# Side-chain swaps in a nanobody against the reductase BmoB

The surface this nanobody covers is a patchwork of loops, strands and helices, where glycine-rich stretches lie among prolines, tyrosines and charged side chains. It belongs to BmoB, the reductase subunit of glycine betaine monooxygenase from Chromohalobacter israelensis.

Target sequence: MTQNFFNPVTTQTWTNGRHNVRCVKVIQETWDVRTFCFMADQPVLFFFKPGQFVTLELEIDGEAVMRSYTISSSPSVPYSFSITVKRLPDGRVSNWLHENLQVGSELVVHGPVGDFNVIDYPADKVLMLSGGVGVTPLMSMTRWFFDTNANVDLQFVHSARTPRDIIFHRELEHIFSRIPDFRLHIVCERGDESGEPWAGFRGYLAQAMLELMVPDYLEREIFCCGPTPYMKAVKQVLKSNGFDMSHYHEESFGATPADVRADVEELAEQAEAEMEAVDTADMLQVEFSNSGKSIRIMPEETVHAAAAKLGLHIPKACGMGICGTCKVKKLAGEVTMEHNGGITEEDEADGYILSCCSTPKSHVAIEF

Starting nanobody, 120 residues: EVQLVESGGRLVRTGGSLRLSCAASGRLFDHYAMSWFRQAPGKEREVVADMYYDSGYVHHADFVKGRFTISRDNAKNTVYLQMNSLKPEDTAVYYCAREDWAHYSKYDHWGQGTQVTVSS

Backbone model:
């Protein structure tokens, strides 16, 4: 830690990578949940997209261990970042953190990374659904909306086991009482058992309850994080009611092979059904000359997507025509290319295109 | 240290029923999602059923929906899989697992497995 305050003019922003950090604060959130706050020894601005995570590089009993935790703090206060950890009975990493991580402790983190964030999916009307410690990415998003005065209509539904298990309860109530377009709903599975009275919603989140709390839930961009059965229950309600799942986002803490396989098979079946329903006379051929593969695609599909369907891996970073990473050479045919400066006129004159933002106007041949 | 021990696997006829048990030596109560997996010879493990908290959030895989039911008995620290209308394709080693969903550690403890064989 520096002995002086940050110089906001010269302090550098961190980037995705490996970082040495020091715990500067520990906050007891509930009886079994703690927040750990970190700073770097050299002044750093910890910007990230709200919802992203870091991966801790730990040594436990002489063994290297990697564990990811959501950044629960908001990038609007970028002088430190925080993770929030529930101590799980007999949990290896969570117990080690609660027992060993204190103010002054040093560790290595990797990140920030993650596609679950509000920056990449802007919307006017948002619904956040959390279960238990799954509140953490959504808390980062909520703090961000509140701190930046975001013009968003926000509904937040949090499910906890009992009232004493509600993480960030006082802060959530504070935030949601200050903004007319922000509404908070808390559901407790068990309201009266520990002597903690609960006058709110009780039980498990179900369609009827969701309809009472958020009648327009089918019109919202949805961000969901919680235990696997909770998220599966939410998805079942949404799918059963015809929700367009392209507006549904969840925090995945790693996929099992079965979960990954099921998703791929479902997408493949949907793609096959769509192909059968489409008049192929409107399709255009994209040939990849070095691999000898070709595919017919709709004119609205990109060259990069065509390669992916054939199992060809054209490098891609931004996907928006800015970085130039997806550049490939077109040998024949015409494309429509909607780029944002990621390719020069000289490259275009030499026959190059950005595959991530190029769609065919004719049959095309790509050197790949 | 937590140990998960499956039991109840045996040979049954097509159409038969069987209940698997997963006993835990630590606390399973309300802090973990519990799952049943299966692995047939030459196949990858696949999720059969999940549950979280006192069974309010339950999911069954489509290929077993209506036939299998996950449940638990907190007093016995045990998770069950009731398997009805068994088919030969249900033949597999069945595992129970504990999920650390909140910390990017998908499943931190597994049982040794119990063999279920469904004969034609």
């Amino acid at each position: 830690m520096t002995q002086n305050f940050f110089n906001p003019v010269t302090t550098q922003t961190w980037t995705n990578g490996r970082h040495n950090v020091r715990c500067v604060k520990v906050i007891q959130e509930t009886w079994d949940v703690r927040t750990f706050c970190f700073m770097a020894d050299q002044p750093v601005l910890f910007f990230f997209k709200p919802g992203q995570f870091v991966t801790l590089e730990l040594e436990i009993d002489g063994e290297a261990v990697m564990r990811s935790y959501t950044i629960s703090s908001s990038p609007s206060v970028p002088y430190s970042f925080s993770i929030t950890v529930k101590r799980l009975p007999d949990g290896r990493v969570s117990n080690w953190l609660h027992e060993n991580l204190q103010v002054g402790s040093e560790l290595v983190v990797h990140g920030p990374v993650g596609d679950f964030n509000v920056i990449d999916y802007p919307a006017d009307k948002v619904l956040m659904l959390s279960g238990g410690v799954g509140v953490t990415p959504l808390m980062s998003m909520t703090r961000w909306f509140f701190d930046t005065n975001a013009n968003v209509d926000l509904q937040f539904v949090h499910s906890a086991r009992t009232p004493r298990d509600i993480i960030f309860h006082r802060e959530l109530e504070h935030i949601f009482s200050r903004i007319p377009d922000f509404r908070l709903h808390i559901v407790c599975e068990r309201g009266d058992e520990s002597g903690e009275p609960w006058a709110g919603f009780r039980g498990y989140l179900a369609q009827a309850m969701l309809e009472l709390m958020v009648p327009d839930y089918l019109e919202r961009e949805i961000f969901c994080c919680g235990p696997t059965p909770y998220m599966k229950a939410v998805k079942q309600v949404l799918k059963s009611n015809g929700f367009d799942m392209s507006h549904y986002h969840e925090e995945s803490f790693g996929a099992t092979p079965a979960d990954v396989r099921a998703d791929v098979e479902e997408l493949a079946e949907q793609a096959e059904a769509e192909m059968e329903a489409v008049d192929t006379a409107d399709m255009l051929q994209v040939e990849f000359s070095n691999s000898g593969k070709s595919i017919r695609i709709m004119p609205e599909e990109t060259v990069h997507a065509a390669a992916a369907k054939l199992g060809l891996h054209i490098p891609k970073a931004c996907g928006m025509g800015i970085c130039g990473t997806c550049k490939v050479k077109k040998l024949a045919g015409e494309v429509t290319m909607e780029h944002n400066g990621g390719i020069t006129e000289e490259d275009e004159a030499d026959g190059y295109i950005l595959s991530c933002c190029s769609t065919p106007k004719s049959h095309v041949a790509i050197e790949f | 240290e937590v140990q998960l021990v499956e039991s109840g696997g045996r040979l049954v006829r097509t159409g038969g029923s069987l209940r698997l048990s997963c006993a835990a030596s630590g606390r399973l109560f309300d802090h973990y999602a519990m799952s049943w997996f299966r692995q047939a010879p030459g196949k990858e493990r696949e999720v059969v059923a999940d549950m979280y908290y006192d069974s309010g959030y339950v999911h069954h895989a489509d290929f077993v929906k209506g036939r299998f039911t996950i449940s638990r008995d907190n007093a016995k620290n045990t998770v069950y899989l009731q398997m009805n209308s068994l088919k030969p394709e249900d033949t597999a080693v069945y595992y129970c697992a504990r999920e650390d969903w909140a910390h990017y550690s998908k499943y931190d403890h597994w049982g040794q497995g119990t063999q279920v064989t469904v004969s034609s």

All structures and outcomes here are computed predictions, and no binding has been measured. Each round applies swaps to the best binder so far, the running best. CDR1, CDR2 and CDR3 are the binder's recognition loops, and residues are numbered sequentially along each chain.

## Round 1: Trp101 to Gly

Binder Trp101, in CDR3, loses its side chain. Its former contacts are unknown because the starting design cannot be placed reliably on the target. The Gly101 variant is expected to bind on par with the running best, so Trp101 stays. The glycine only grazes target Leu88 and Val133, which does not explain the tie.

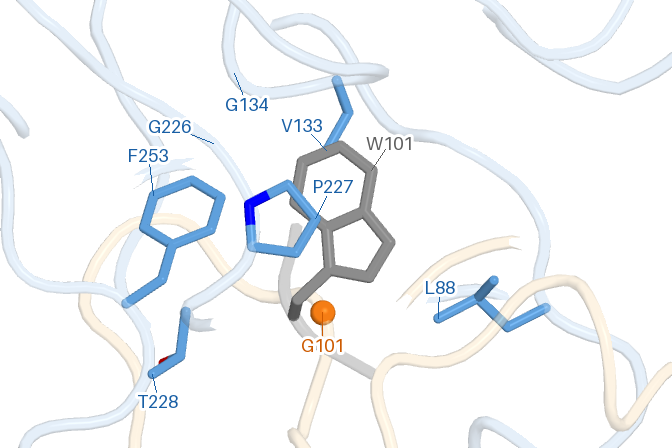
Binder Trp101 to Gly near target Leu88, Val133 and Phe253, with the old side chain gray, the new one orange and target residues blue. Here and below, any dashes link polar atoms that lie close in one sampled model; the discussion ignores those that don't recur across predictions.

## Round 2: Ser105 to Gly

Binder Ser105, also in CDR3 and without assignable contacts, becomes glycine. With this swap, the predicted association seems to improve, and Gly105 is carried forward. The binder now has a defined position, with the Gly105 backbone hydrogen-bonded to target Thr228. Glycine's small size and flexibility may allow that close approach.

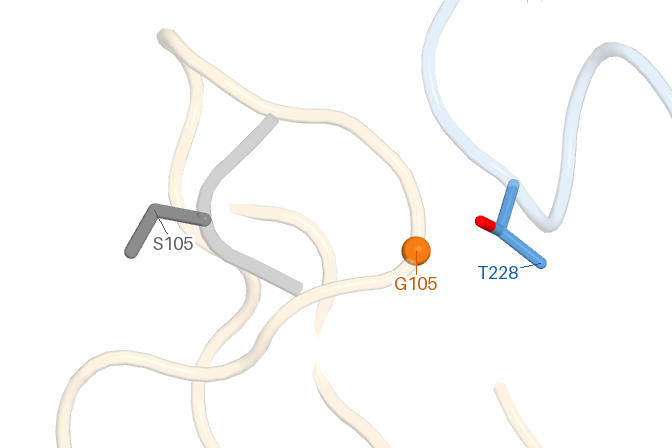
Binder Ser105 to Gly beside target Thr228, with the old binder laid onto the new pose.

## Round 3: His31 to Tyr, Tyr57 to Leu, Glu99 to Thr

In CDR1, binder His31 rests on target Trp31 and hydrogen-bonds to Lys86 and Arg161. In CDR2, Tyr57 lies against target Tyr204, Leu205, Pro229 and Tyr230, with hydrogen bonds to Ser159 and the Leu205 backbone. In CDR3, Glu99 hydrogen-bonds to target Thr228.

Per the model, binding after these swaps moves sharply downward, and the running best stands. The variant has no dependable placement. Lost hydrogen bonds are a plausible cause, but no single swap can be blamed.

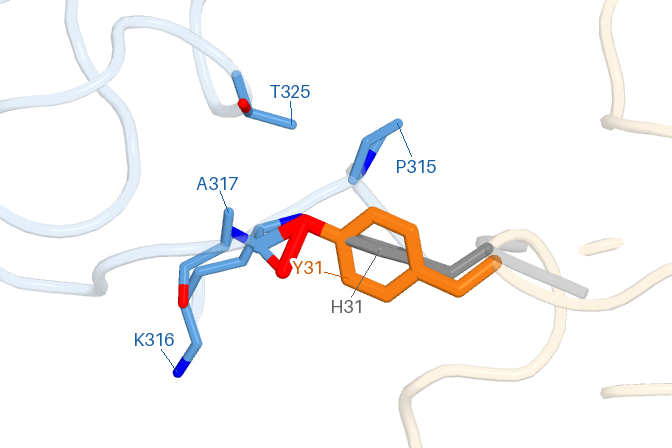
Binder His31 to Tyr with target Pro315, Lys316 and Thr325, the old binder overlaid on the new pose.

## Round 4: Glu99 to His, Ala102 to Gln

Within CDR3, binder Glu99 holds the side chain and backbone of target Thr228, while Ala102 brushes target Ser68, Tyr69, Leu88 and Phe253. Introduced into the binder, the swaps give a predicted affinity that is severely compromised, and neither is kept. No reliable complex emerges. Histidine may be unable to replace the carboxylate's hydrogen bonds, although Gln102 could also contribute.

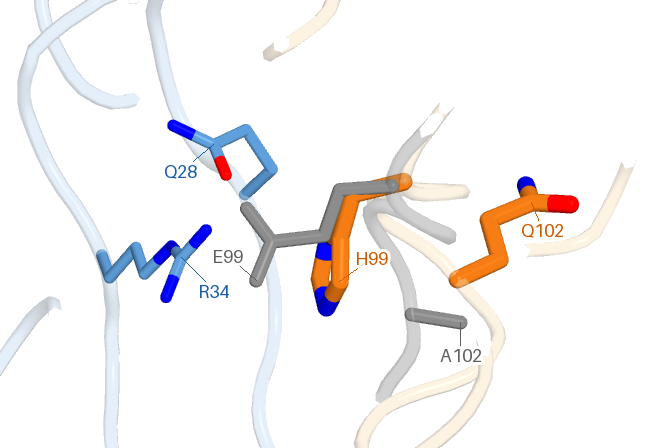
Binder Glu99 to His and Ala102 to Gln with target Gln28 and Arg34, the old binder overlaid on the new pose.

## Round 5: Tyr52 to Ile, Ala102 to Met, Tyr104 to Gln

Binder Tyr52, in CDR2, sits on target Pro227 and Pro229. In CDR3, Ala102 makes only light contact, whereas Tyr104 covers target Cys225 through Pro227 and hydrogen-bonds to the backbone of Val133 and Gly134.

This variant is predicted to bind far more weakly than the running best, and it is set aside. Its position on the target is uncertain. Flat rings generally fit well against proline and glycine, so removing the tyrosines may be the costly part.

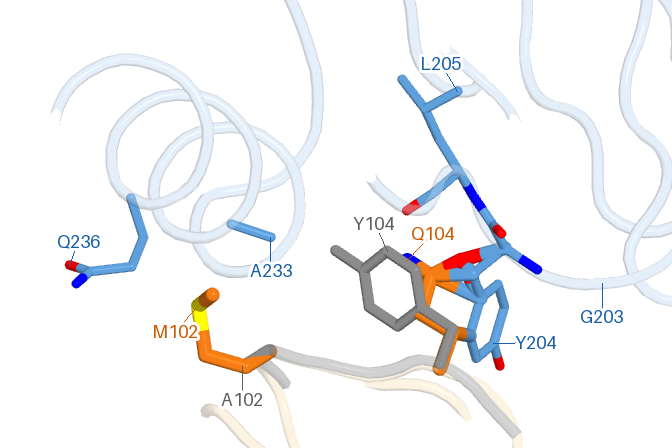
Binder Tyr104 to Gln and Ala102 to Met with target Tyr204, Leu205 and Gln236, the old binder overlaid on the new pose.

## Round 6: Leu28 to Thr, His31 to Tyr, Ala102 to Glu

In CDR1, binder Leu28 leans on target Trp31 and Pro89, and binder His31 bonds to target Lys86 and Arg161. CDR3's Ala102 scarcely reaches target Tyr69. With these swaps, the modelled association seems to improve greatly, making this the running best.

The binder shifts, and its Glu102 forms a salt bridge with target Arg67 and a hydrogen bond to Tyr69. Binder Thr28 still touches target Pro89, while binder Tyr31 lies on target Lys86 and Leu88. The new charge pair is an attractive explanation, though its effect is not isolated.

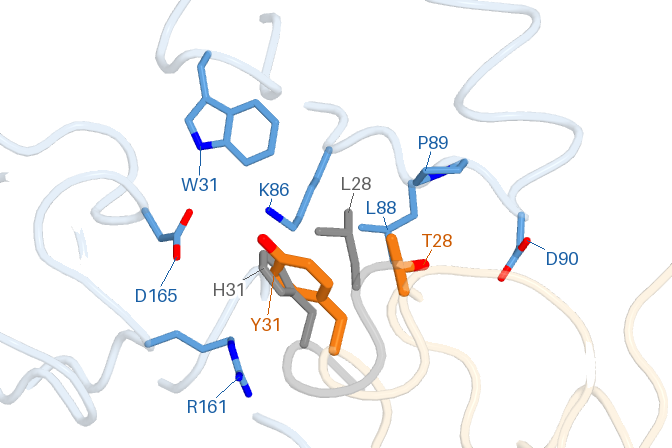
Binder His31 to Tyr and Leu28 to Thr among target Trp31, Lys86, Leu88, Pro89 and Arg161.

## Round 7: Arg98 to Lys

Binder Arg98, in CDR3, makes only glancing contact with target Asp90. Per the model, binding after the swap to lysine moves steeply downward, so arginine stays. The variant cannot be placed with confidence. So faint a contact hardly explains the loss; perhaps arginine's longer reach or broader hydrogen bonding supports the loop.

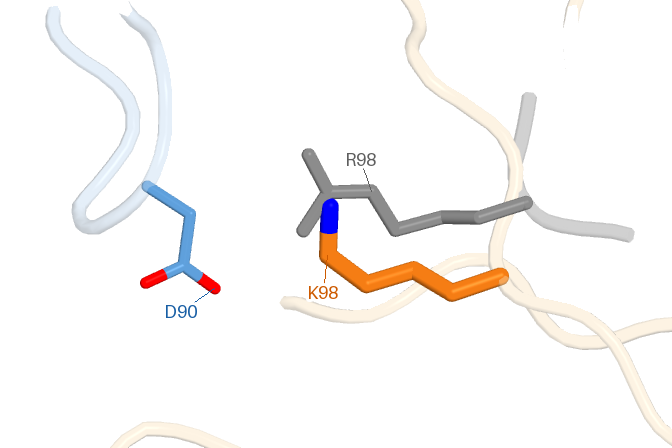
Binder Arg98 to Lys with target Asp90.

## Round 8: Ser55 to Ile, His59 to Glu

In CDR2, binder Ser55 skims target Tyr204, and binder His59 rests against target Lys232. Introduced together, the swaps leave the computed affinity badly compromised, and both are dropped. No trustworthy arrangement remains. A glutamate near a lysine looks favorable on paper, but it might be repelled by binder Asp50, or the branched isoleucine might distort the loop.

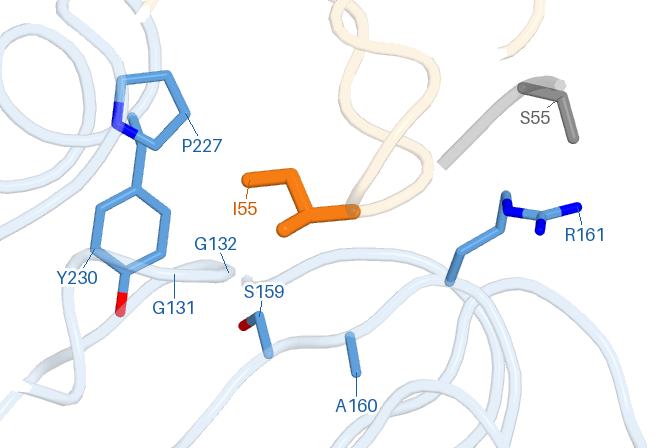
Binder Ser55 to Ile with target Ser159, Arg161, Pro227 and Tyr230, the old binder overlaid on the new pose.

## Round 9: Tyr31 to His, His103 to Asp

Binder Tyr31, in CDR1, contacts target Lys86 and Leu88. CDR3's His103 nestles against target Arg67, Ser68 and Phe253, hydrogen-bonding to the Ser68 backbone. The double variant is predicted to show much weaker binding than the running best, which is retained.

In a shifted pose, binder His31 only brushes target Pro89 and Arg161, and binder Asp103 hardly reaches target Phe253. The aspartate makes no salt bridge to target Arg67. Looser packing in both loops probably outweighs the contacts gained elsewhere.

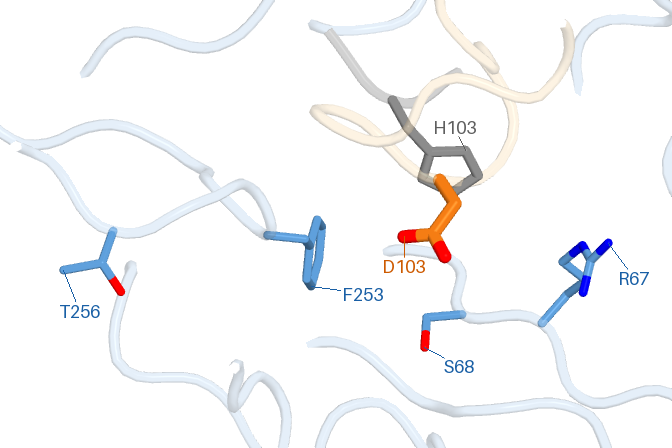
Binder His103 to Asp near target Arg67, Ser68 and Phe253.

## Round 10: Tyr57 to Ser

Binder Tyr57, in CDR2, spans target Tyr204, Leu205, Pro229 and Tyr230, hydrogen-bonding to Ser159 and the Leu205 backbone. With serine here, the predicted association seems to deteriorate severely, and tyrosine remains. The binder loses its defined placement. Serine keeps a hydroxyl, but it likely neither fills the space nor reaches the same partners.

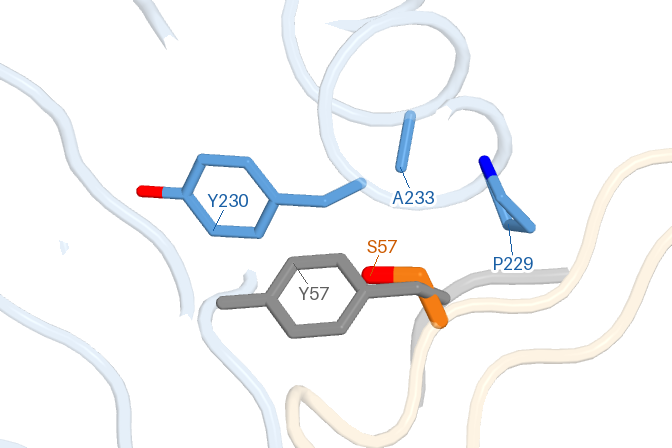
Binder Tyr57 to Ser with target Pro229, Tyr230 and Ala233, the old binder overlaid on the new pose.

## Round 11: Met51 to Ile, His59 to Tyr

In CDR2, binder Met51 just reaches target Pro229, and binder His59 lies on target Lys232. Per the model, binding after these swaps moves upward, and both join the running best.

Ile51 and Tyr59 keep the same partners, but the binder shifts so that its Thr28 and Tyr32 hydrogen-bond to target Asp90, while its Arg27 lets go. A larger ring along the lysine or a better-braced loop could be responsible; the local contacts do not decide.

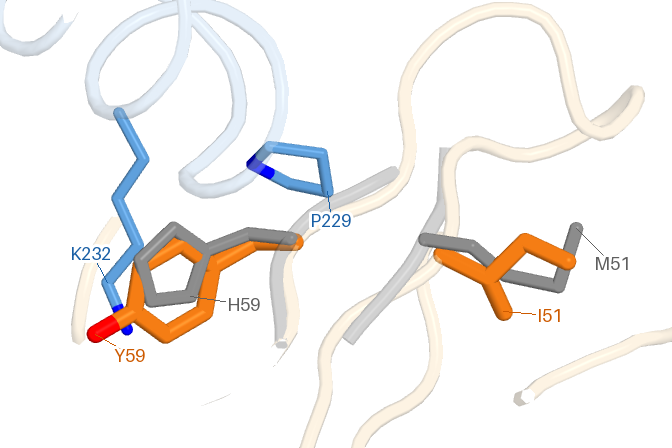
Binder His59 to Tyr and Met51 to Ile with target Pro229 and Lys232, the old binder overlaid on the new pose.

## Round 12: Tyr53 to Asp, Tyr59 to Ile, Lys106 to Leu

In CDR2, binder Tyr53 lies against target Arg161 and Arg190 and hydrogen-bonds to Glu189, while binder Tyr59 covers target Lys232. CDR3's Lys106 grazes target Phe253 and Gly254. Introduced into the binder, these swaps give an expected affinity that is roughly conserved, and the running best is unchanged.

The pose adjusts, with binder Asp53 hydrogen-bonding to target Tyr204. Binder Ile59 meets target Pro229, Lys232 and Ala233, and binder Leu106 meets target Phe253. Gains and losses may simply cancel.

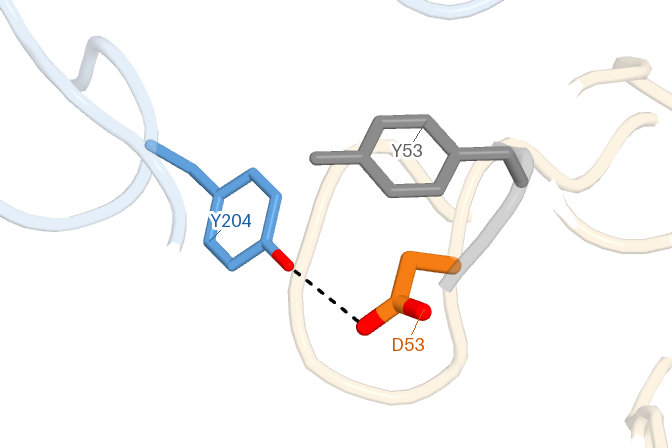
Binder Tyr53 to Asp beside target Tyr204, the old binder overlaid on the new pose.

## Round 13: Tyr59 to Glu, Glu102 to Ala, His103 to Tyr

Binder Tyr59, in CDR2, touches target Lys232. In CDR3, Glu102 pairs with target Arg67, and binder His103 bonds to the backbone of target Ser68. The triple variant is expected to bind far more weakly than the running best, and it is discarded. Its contacts cannot be assigned. The lost salt bridge, a bulkier ring at 103 and an acid at 59 are all possible causes.

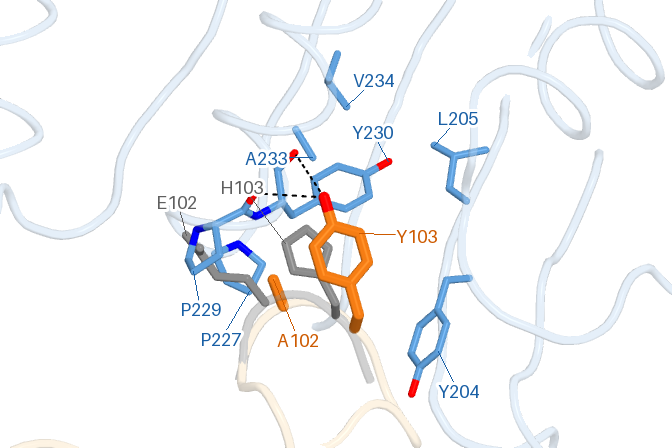
Binder His103 to Tyr and Glu102 to Ala with target Tyr204, Pro229 and Tyr230, the old binder overlaid on the new pose.

## Round 14: Tyr57 to Ile, Trp101 to Asn

Binder Tyr57, in CDR2, contacts target Tyr204, Leu205, Pro229, Tyr230 and Ala233. CDR3's Trp101 covers target Leu88, Gly91 and Ser94. With these swaps, the computed association seems to deteriorate, and neither is adopted.

In the shifted complex, binder Ile57 retains target Tyr204 and Pro229 but lacks the hydrogen bond to the Leu205 backbone. Binder Asn101 keeps only target Leu88. Position 57 is the likelier source of the loss, since glycine is tolerated at 101 in round 1, albeit in a different background.

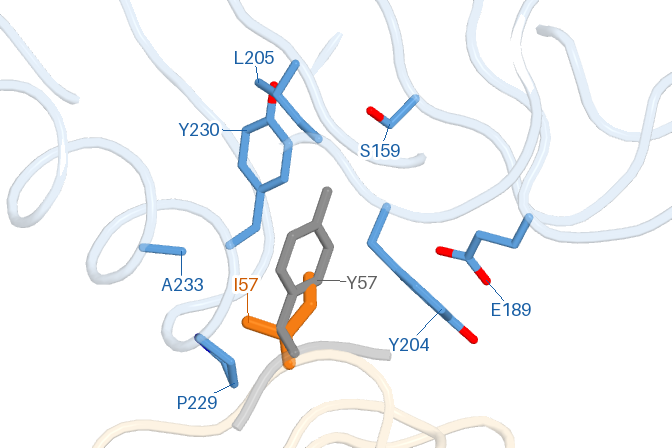
Binder Tyr57 to Ile among target Tyr204, Leu205, Pro229, Tyr230 and Ala233.

## The overall best design

The round 11 variant ranks highest, with a confidently modelled interface and predicted binding far better than the start. It carries Leu28 to Thr, His31 to Tyr, Met51 to Ile, His59 to Tyr, Ala102 to Glu and Ser105 to Gly.

Final sequence: EVQLVESGGRLVRTGGSLRLSCAASGRTFDYYAMSWFRQAPGKEREVVADIYYDSGYVYHADFVKGRFTISRDNAKNTVYLQMNSLKPEDTAVYYCAREDWEHYGKYDHWGQGTQVTVSS

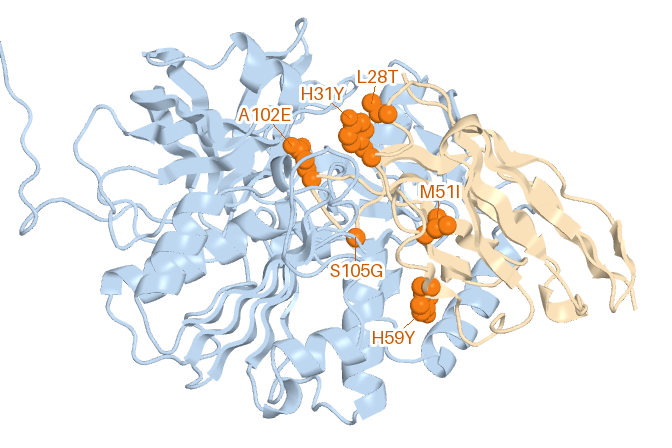
The whole final complex, with the target pale blue, the binder pale orange and side chains that differ from the start as orange spheres.

## What this target wants from a binder

The predictions most clearly favor three binder residues, each tested alone: Tyr57 in the patch around target Leu205 and Tyr230, Gly105 against target Thr228, and Arg98, which forms a salt bridge with target Asp90 in the final complex.

Grouped swaps give less certain support to acids at binder 99 and 102, facing target Thr228 and Arg67. They also favor binder tyrosines at 52 and 104 around target Pro227, tyrosine at 31 on target Leu88, and histidine at 103 by target Ser68. Binder 59 appears to suit an uncharged side chain that lies along target Lys232, while binder 53 and 106 seem more permissive.

The predictions disfavor shrinking binder Tyr57 or replacing Arg98 even with lysine. Every variant with an acid at binder 59 or 103 also fares poorly, which suggests that a nearby positive charge on the target is not reason enough to add a negative one.